# Side-chain substitutions in a nanobody against a YopX family protein

The target was a YopX family protein from Paenibacillus polymyxa, possibly a single domain of it: MRELKYKFWDREEKRMIGPNLDSERYYIGSYNGLALFDTEREDEDGYTYQMDVEFLQYTGLKDRNGKEAYHKDIVDYEGFLYVIEWDEKNTGFYLAYIRDLHNPESEEHLKGSCITLSTIKSHILEPGKLLLGEDTP

The starting binder was a nanobody of 119 residues: EVQLLESGGGLVQPGGSLRLSCAASGRSISTSLLAWFRQAPGKERELVSEINYNGRTRYADSVKGRFTISRDNSKNTLYLQMNSLKPEDTAVYYCNALDLGSSGLYEYWGQGTLVTVSS

A model of the two together, with the target as the first chain:
């Protein structure tokens, strides 16, 4: 059975969190879709604070170094950059060429199985983080 | 704010050579993903060559062995050396830069420079 895991992009704090959350503080609710709640905070009406996050699904695949690959990760495949995207038409993950993200029919896109031969470098919501890696002083 | 300005296009005979330049202003291209695209009349724009942040290059199959992409960060300029030109290389050539920002991707295009390969 495929593992159901998520990372969360916190739009308020502008940072990636998870997938391993503190279960004593955070929980995932399934009220009108998936939502992440922080039990240590309340909203204006006194209800448990619903965090402003984007859910980023685990693809079920690991990169060539064994790192778990998530939706919207930026990966290096054979020296070039791709974003892990979801193909609504064919219902699967694929590697979208970073220069042609808005064209799902691009000939430069790669099938999702190429994730296993790739290296995760960063995330589309923080793409410049790639420039702060070991290869850039 | 970033401008990309191509030059070096023109008319050349088959078998000839041209060198395209793309001068960037407003921001350093040293950490950008850089590419040349081309669009022939009646065809869709296609990737010709790419040079990534680590200096690795790739080429469309139709130009491998004939074209060479390079960059000179001190001059903030991207180059495309085109050798053994063929009539099918006739197109408008566009410079492209993709900047990896802290919160997004930013893409910039030049206006294009025409290359005509004809007897």
């Amino acid at each position: 059975m495929r593992e159901l895991k998520y990372k969360f992009w916190d739009r308020e704090e502008k940072r990636m969190i998870g997938p391993n959350l503190d279960s004593e503080r955070y929980y995932i609710g399934s009220y009108n879709g998936l939502a992440l709640f922080d039990t240590e905070r309340e909203d204006e009406d006194g209800y448990t604070y619903q965090m402003d996050v984007e859910f980023l699904q685990y693809t079920g695949l690991k990169d060539r170094n064994g790192k778990e690959a998530y939706h919207k990760d930026i990966v290096d495949y054979e020296g070039f950059l791709y974003v892990i995207e979801w193909d609504e038409k064919n219902t699967g993950f694929y590697l979208a060429y970073i220069r042609d993200l808005h064209n799902p029919e691009s000939e430069e896109h790669l099938k999702g199985s190429c994730i296993t031969l790739s290296t995760i470098k960063s995330h589309i919501l923080e793409p410049g983080k790639l420039l702060l890696g070991e290869d850039t002083p | 704010e970033v401008q990309l300005l191509e030059s070096g296009g023109g008319l050349v005979q088959p078998g000839g050579s041209l060198r395209l330049s793309c001068a960037a202003s407003g921001r350093s291209i040293s950490t950008s993903l850089l590419a040349w695209f081309r669009q022939a009349p009646g065809k869709e724009r296609e990737l010709v060559s790419e040079i990534n942040y680590n200096g690795r290059t790739r080429y469309a199959d139709s130009v491998k062995g004939r074209f060479t992409i390079s960059r000179d960060n001190s001059k903030n300029t991207l180059y495309l050396q085109m050798n053994s030109l063929k009539p099918e290389d006739t197109a408008v050539y566009y410079c492209n830069a993709l900047d990896l920002g802290s919160s997004g991707l930013y893409e910039y295009w030049g206006q294009g420079t025409l290359v005509t390969v004809s007897s």

Residues are numbered sequentially along each chain, without an antibody numbering scheme. All structures and changes in binding were predicted by computation, and none was checked by experiment.

The site combined strand residues of the target, including F80, L81, Y82 and Y97, with loop residues such as E78, G79, I98, R99, P127 and G128. The nanobody's CDR2 lay against F80 and its neighbours, CDR3 reached from L81 and R99 to G128, and CDR1 contributed L33. Each variant was built on the best design so far, called the working design, and compared with it.

## L to Y at position 34 and S to T at position 102

Substituting L to Y at position 34 in CDR1 and S to T at position 102 in CDR3 left computed binding about the same. Both L34 and Y34 only grazed the target's R99, and neither residue at 102 made a lasting contact. The added bulk apparently found nothing to engage, and the starting sequence remained the working design.

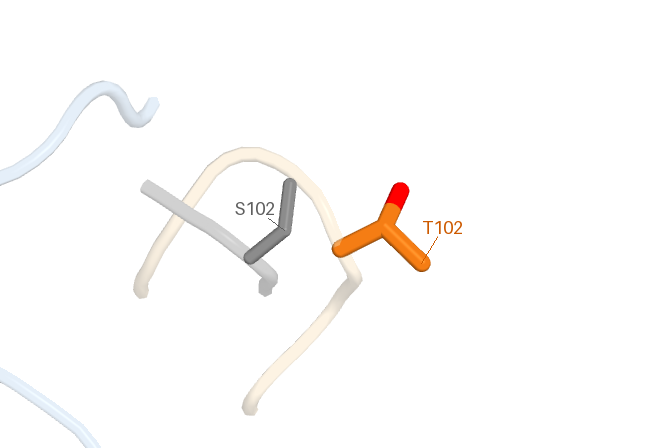
S to T at position 102, with the old binder laid onto the new pose and no target residue near enough to draw; in the close-ups, old side chains are gray, new ones orange and target residues blue. Each close-up shows one of several predicted models, with close polar atoms joined by dashes; only those that persist from model to model count as bonds in the text.

## N to D at position 54 and L to D at position 98

With N to D at position 54 in CDR2 and L to D at position 98 in CDR3, computed binding fell sharply. N54 had made no stable contact, while L98 had packed against the target's R99. An aspartate near an arginine might seem attractive, but it gives up nonpolar surface and is costly to strip of water. The variant could not be placed reliably on the target, so that explanation is tentative, and neither substitution can be blamed alone. Both were dropped.

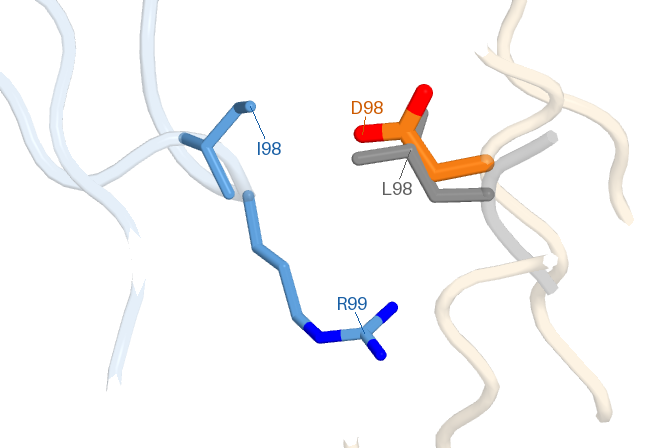
L to D at position 98, with target residues I98 and R99.

## R to Y at position 58

The variant with R to Y at position 58 in CDR2 was predicted to bind worse. R58 had rested on the target's F80 and hydrogen-bonded to Y82. Tyrosine replaced a flexible, charged chain with a rigid, neutral ring that may have fitted poorly, although the pose was too uncertain to tell. R58 stayed.

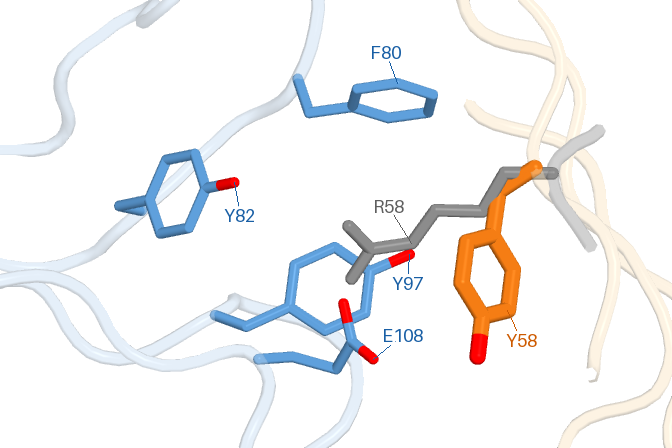
R to Y at position 58, with target residues F80, Y82, Y97 and E108.

## G to Y at position 104

Computed binding went down with G to Y at position 104 in CDR3. Tyrosine, like glycine, merely brushed the target's P127, so the contacts did not explain the loss. Glycine permits backbone angles that other residues resist, and the loop may have relied on that freedom. The substitution was discarded.

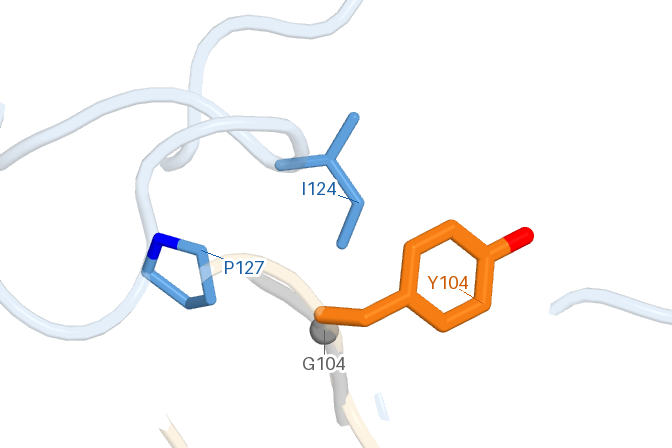
G to Y at position 104, with target residues I124 and P127.

## N to K at position 96 and G to A at position 101

Two CDR3 substitutions, N to K at position 96 and G to A at position 101, together lowered computed binding. K96 lost the hydrogen bond that N96 had made to the target's R99 and put a positive charge near that arginine. A101 lost the glycine's backbone hydrogen bond to the target's G128. Elsewhere, the binder's L33 let go of L81 and R99, and its E50 stopped packing on F80. Either substitution could have caused the disruption, and neither was kept.

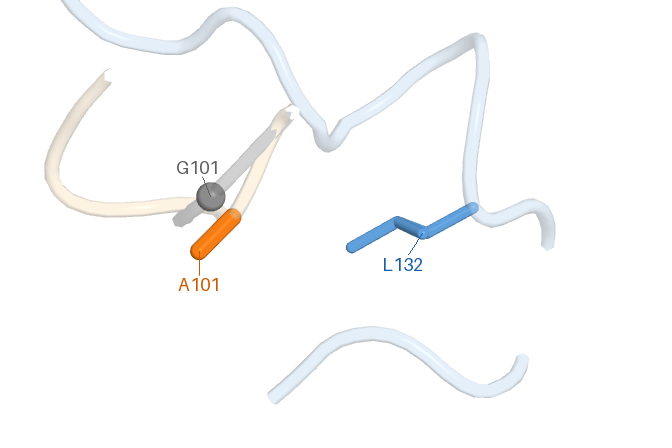
G to A at position 101, with target residue L132.

## G to P at position 104

G to P at position 104 gave a variant predicted to bind worse, and it was set aside. The glycine had scarcely touched the target's P127, and the proline variant had no dependable pose. Proline restricts the backbone, so this result, like that for tyrosine, was consistent with a loop that needed flexibility here.

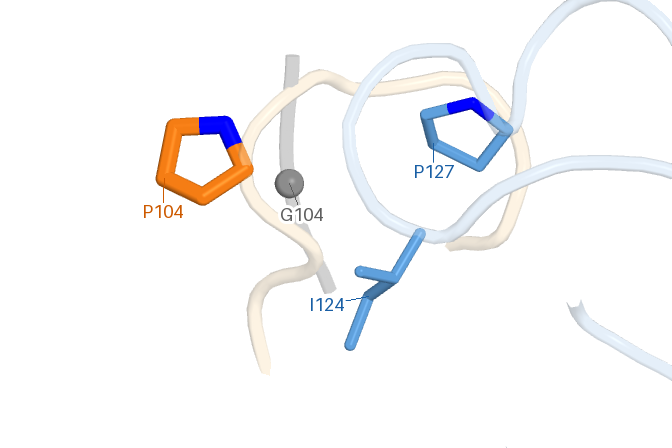
G to P at position 104, with target residues I124 and P127.

## R to N at position 58 and E to S at position 107

Computed binding dropped when R to N at position 58 was combined with E to S at position 107 in CDR3. In a shifted pose, N58 still packed on the target's F80 but hydrogen-bonded to Y97 instead of Y82. E107 had lain at the edge of the target's R99, whereas S107 skimmed L130 and G133. The binder's L47 and L105 gained packing, and its N52 lost packing on F80. Removing either charge may have mattered, and the pair was not retained.

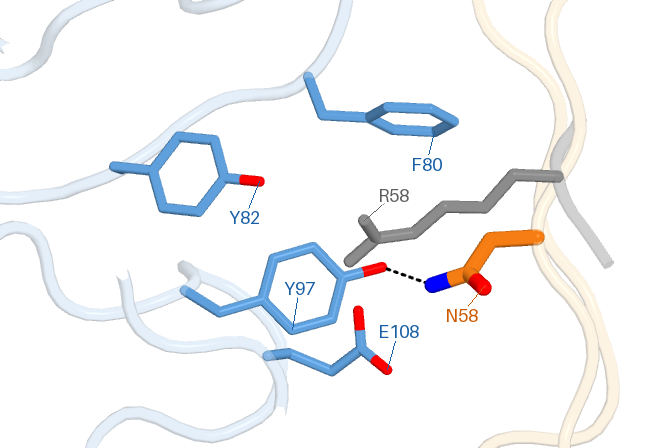
R to N at position 58, with target residues F80, Y82, Y97 and E108.

## R to K at position 58

With R to K at position 58, computed binding went up. The pose shifted, and lysine gave up the hydrogen bond to the target's Y82 but packed on both F80 and Y97 and formed a salt bridge with E108. The binder's L33 gained packing on F80 and its L105 on L130, while E50 ceased packing on Y97.

Lysine appeared to suit this spot by laying a slender chain along the aromatic rings and delivering a positive charge to the glutamate. Tyrosine and asparagine lacked the charge, and arginine, with its broader tip, had not made that salt bridge. This variant became the working design.

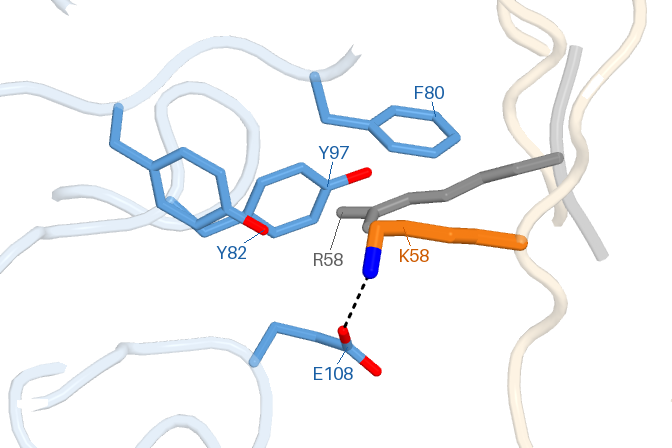
R to K at position 58, with target residues F80, Y82, Y97 and E108.

## N to Y at position 52 and T to V at position 57

A CDR2 variant carrying N to Y at position 52 and T to V at position 57 was predicted to bind far worse. N52 had packed on the target's G79 and F80 and hydrogen-bonded to the G79 backbone. Y52 instead packed on F80 and L81 and bonded to Y97 and the L81 backbone, while position 57 stayed marginal to F80.

The pose moved, and the binder's L33 and E50 lost packing on F80, as did L47 on Y97, although L105 picked up I124. The large ring may have made its own contacts at its neighbours' expense, but the valine could also have contributed. Both were rejected.

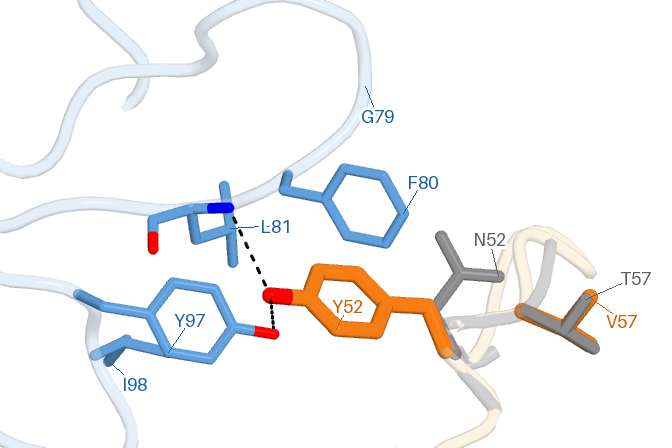
N to Y at position 52 and T to V at position 57, with the old binder laid onto the new pose and target residues G79, F80, L81, Y97 and I98.

## T to I at position 57

On its own, T to I at position 57 reduced computed binding, so T57 was retained. Both residues made only glancing contact with the target's F80, leaving the loss unexplained. Isoleucine, like valine, lacks threonine's hydroxyl, which may have been useful at this position.

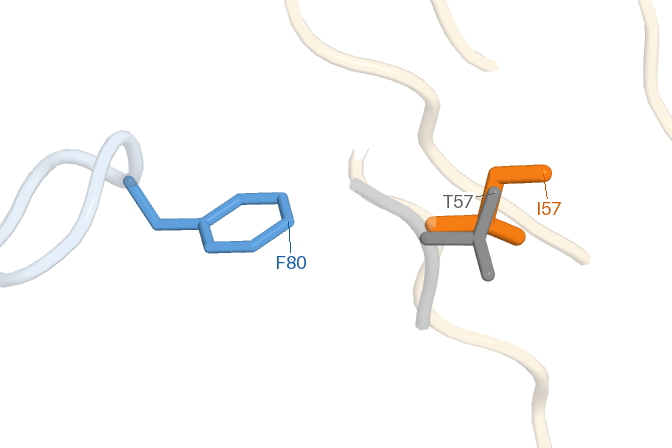
T to I at position 57, with target residue F80.

## E to T at position 50

The nanobody was predicted to bind worse after E to T at position 50 in CDR2. E50 had packed on the target's F80 and R99, hydrogen-bonded to Y97 and formed a salt bridge with R99. Short, neutral threonine hardly reached any of them, and the binder's L33 and L47 also lost packing. The binder's R56 gained packing and a salt bridge with E78, evidently too little to compensate. E50 was kept.

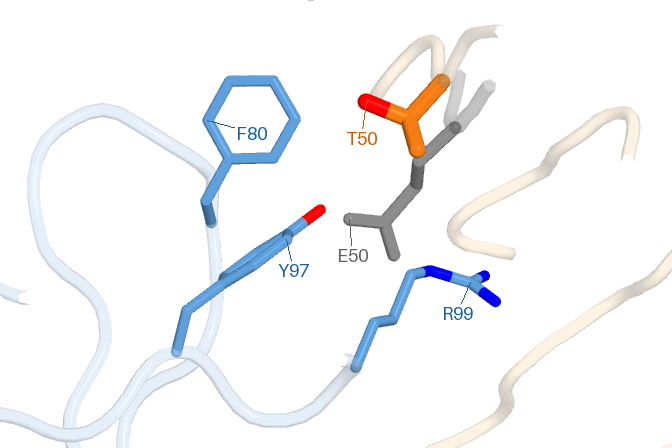
E to T at position 50, with target residues F80, Y97 and R99.

## E to G at position 50 and G to R at position 104

Pairing E to G at position 50 with G to R at position 104 also sent computed binding down. G50 held none of the glutamate's contacts, and R104 only brushed the target's E126 and G128. As the pose shifted, the binder's L33 left F80 and its L105 traded L130 for P127. The loss agreed with earlier single substitutions at both positions but could not be divided between them. The working design was unchanged.

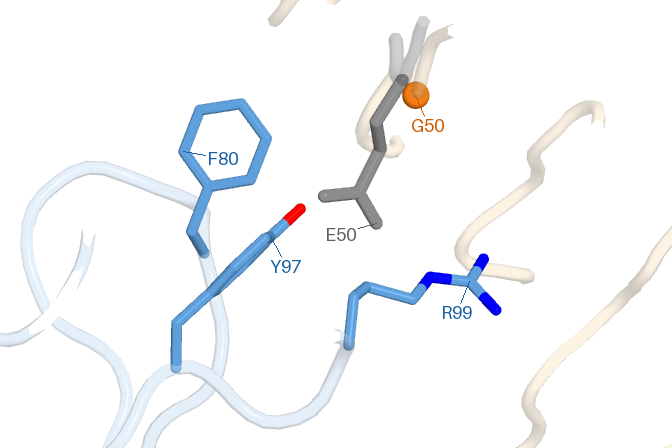
E to G at position 50, with target residues F80, Y97 and R99.

## L to N at position 33

Computed binding rose with L to N at position 33 in CDR1. Leucine had packed on the target's F80 and L81. Asparagine gave that up, hydrogen-bonded to the backbone of G79 and preserved the backbone bond to R99. The binder's N52 gained a hydrogen bond to the E78 backbone, its Y53 packed on G79, and its framework R45 packed on T136.

Glycine leaves the backbone accessible, so a small amide bonding there may have helped seat the neighbouring CDR2. N33 joined K58 in the working design.

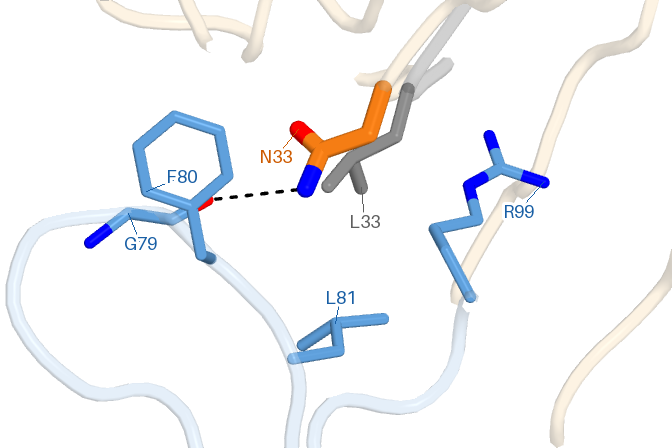
L to N at position 33, with target residues G79, F80, L81 and R99.

## N to L at position 54 and L to I at position 100

The variant with N to L at position 54 and L to I at position 100 in CDR3 was predicted to bind better. L54 packed on the target's G79, which N54 had only grazed. L100 had by this stage been packing on K121, whereas I100 covered I74, L81, K121 and S122. The contact between the binder's R45 and T136 disappeared.

Isoleucine branches nearer the backbone than leucine and may have fitted this largely nonpolar strand surface more closely. Since both positions gained packing, neither could be credited alone. Both were carried forward.

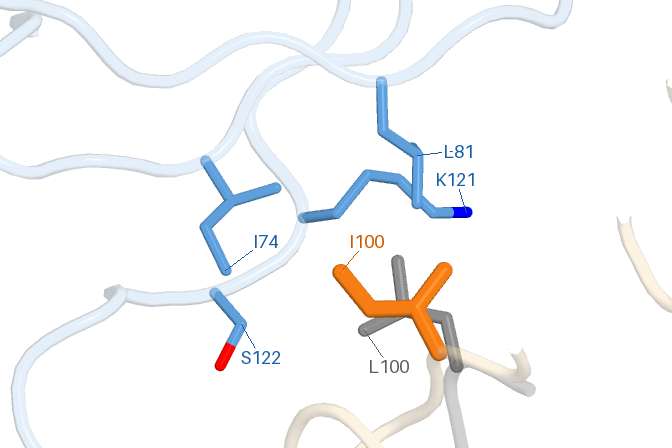
L to I at position 100, with target residues I74, L81, K121 and S122.

## S to G at position 103

S to G at position 103 in CDR3 made little difference to computed binding. Serine had lightly touched the target's K129, and glycine did the same with P127 and K129, while the binder's I100 lost packing on S122. The position seemed peripheral, and S103 remained.

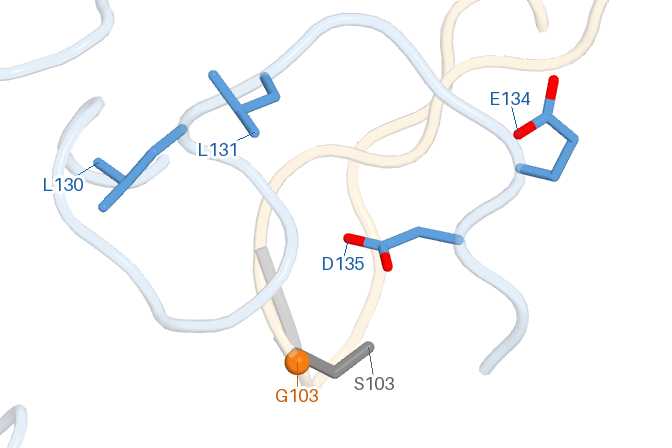
S to G at position 103, with target residues L130, L131, E134 and D135.

## The final design

The best design carried N33, L54, K58 and I100. It had a confidently modelled interface and was predicted to bind far better than the starting nanobody.

Its sequence was: EVQLLESGGGLVQPGGSLRLSCAASGRSISTSNLAWFRQAPGKERELVSEINYLGRTKYADSVKGRFTISRDNSKNTLYLQMNSLKPEDTAVYYCNALDIGSSGLYEYWGQGTLVTVSS

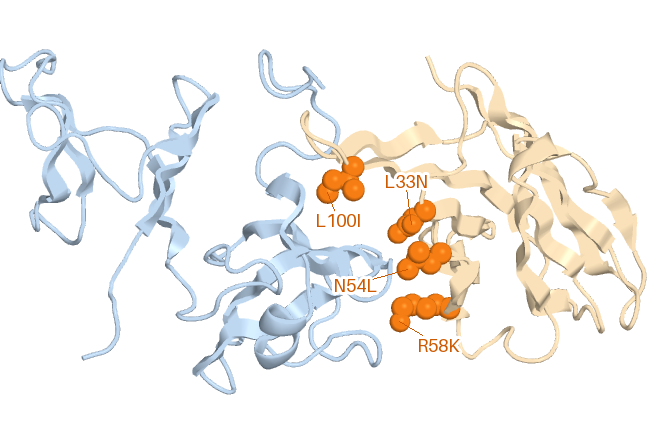
The final complex, with the target pale blue, the binder pale orange and side chains that differ from the start as orange spheres.

## What the predictions favored at this site

The target's F80, Y97 and R99 formed the centre of the modelled interface. The predictions favored a long acidic side chain at binder position 50, bonding to Y97 and R99, and lysine at 58, crossing the aromatic rings to E108. In the final model, the binder's N96 and E107 gave R99 further polar partners, while F37, L47 and L98 packed against it.

At the target's E78–G79 loop, the preferred design used small amides at binder positions 33 and 52 to bond to the backbone, with Y53, L54 and R56 packed alongside. Over the target's I74 and L81, it used aliphatic side chains, L98, I100 and L105, with Y106 resting on G128 to L130.

The predictions argued against shortening and neutralizing the binder's E50, putting tyrosine at 58 or isoleucine at 57, and replacing G104. Aspartates at 54 and 98, lysine at 96, alanine at 101, tyrosine at 52, valine at 57, asparagine at 58 and serine at 107 were disfavored only in paired substitutions, so their individual effects remained uncertain.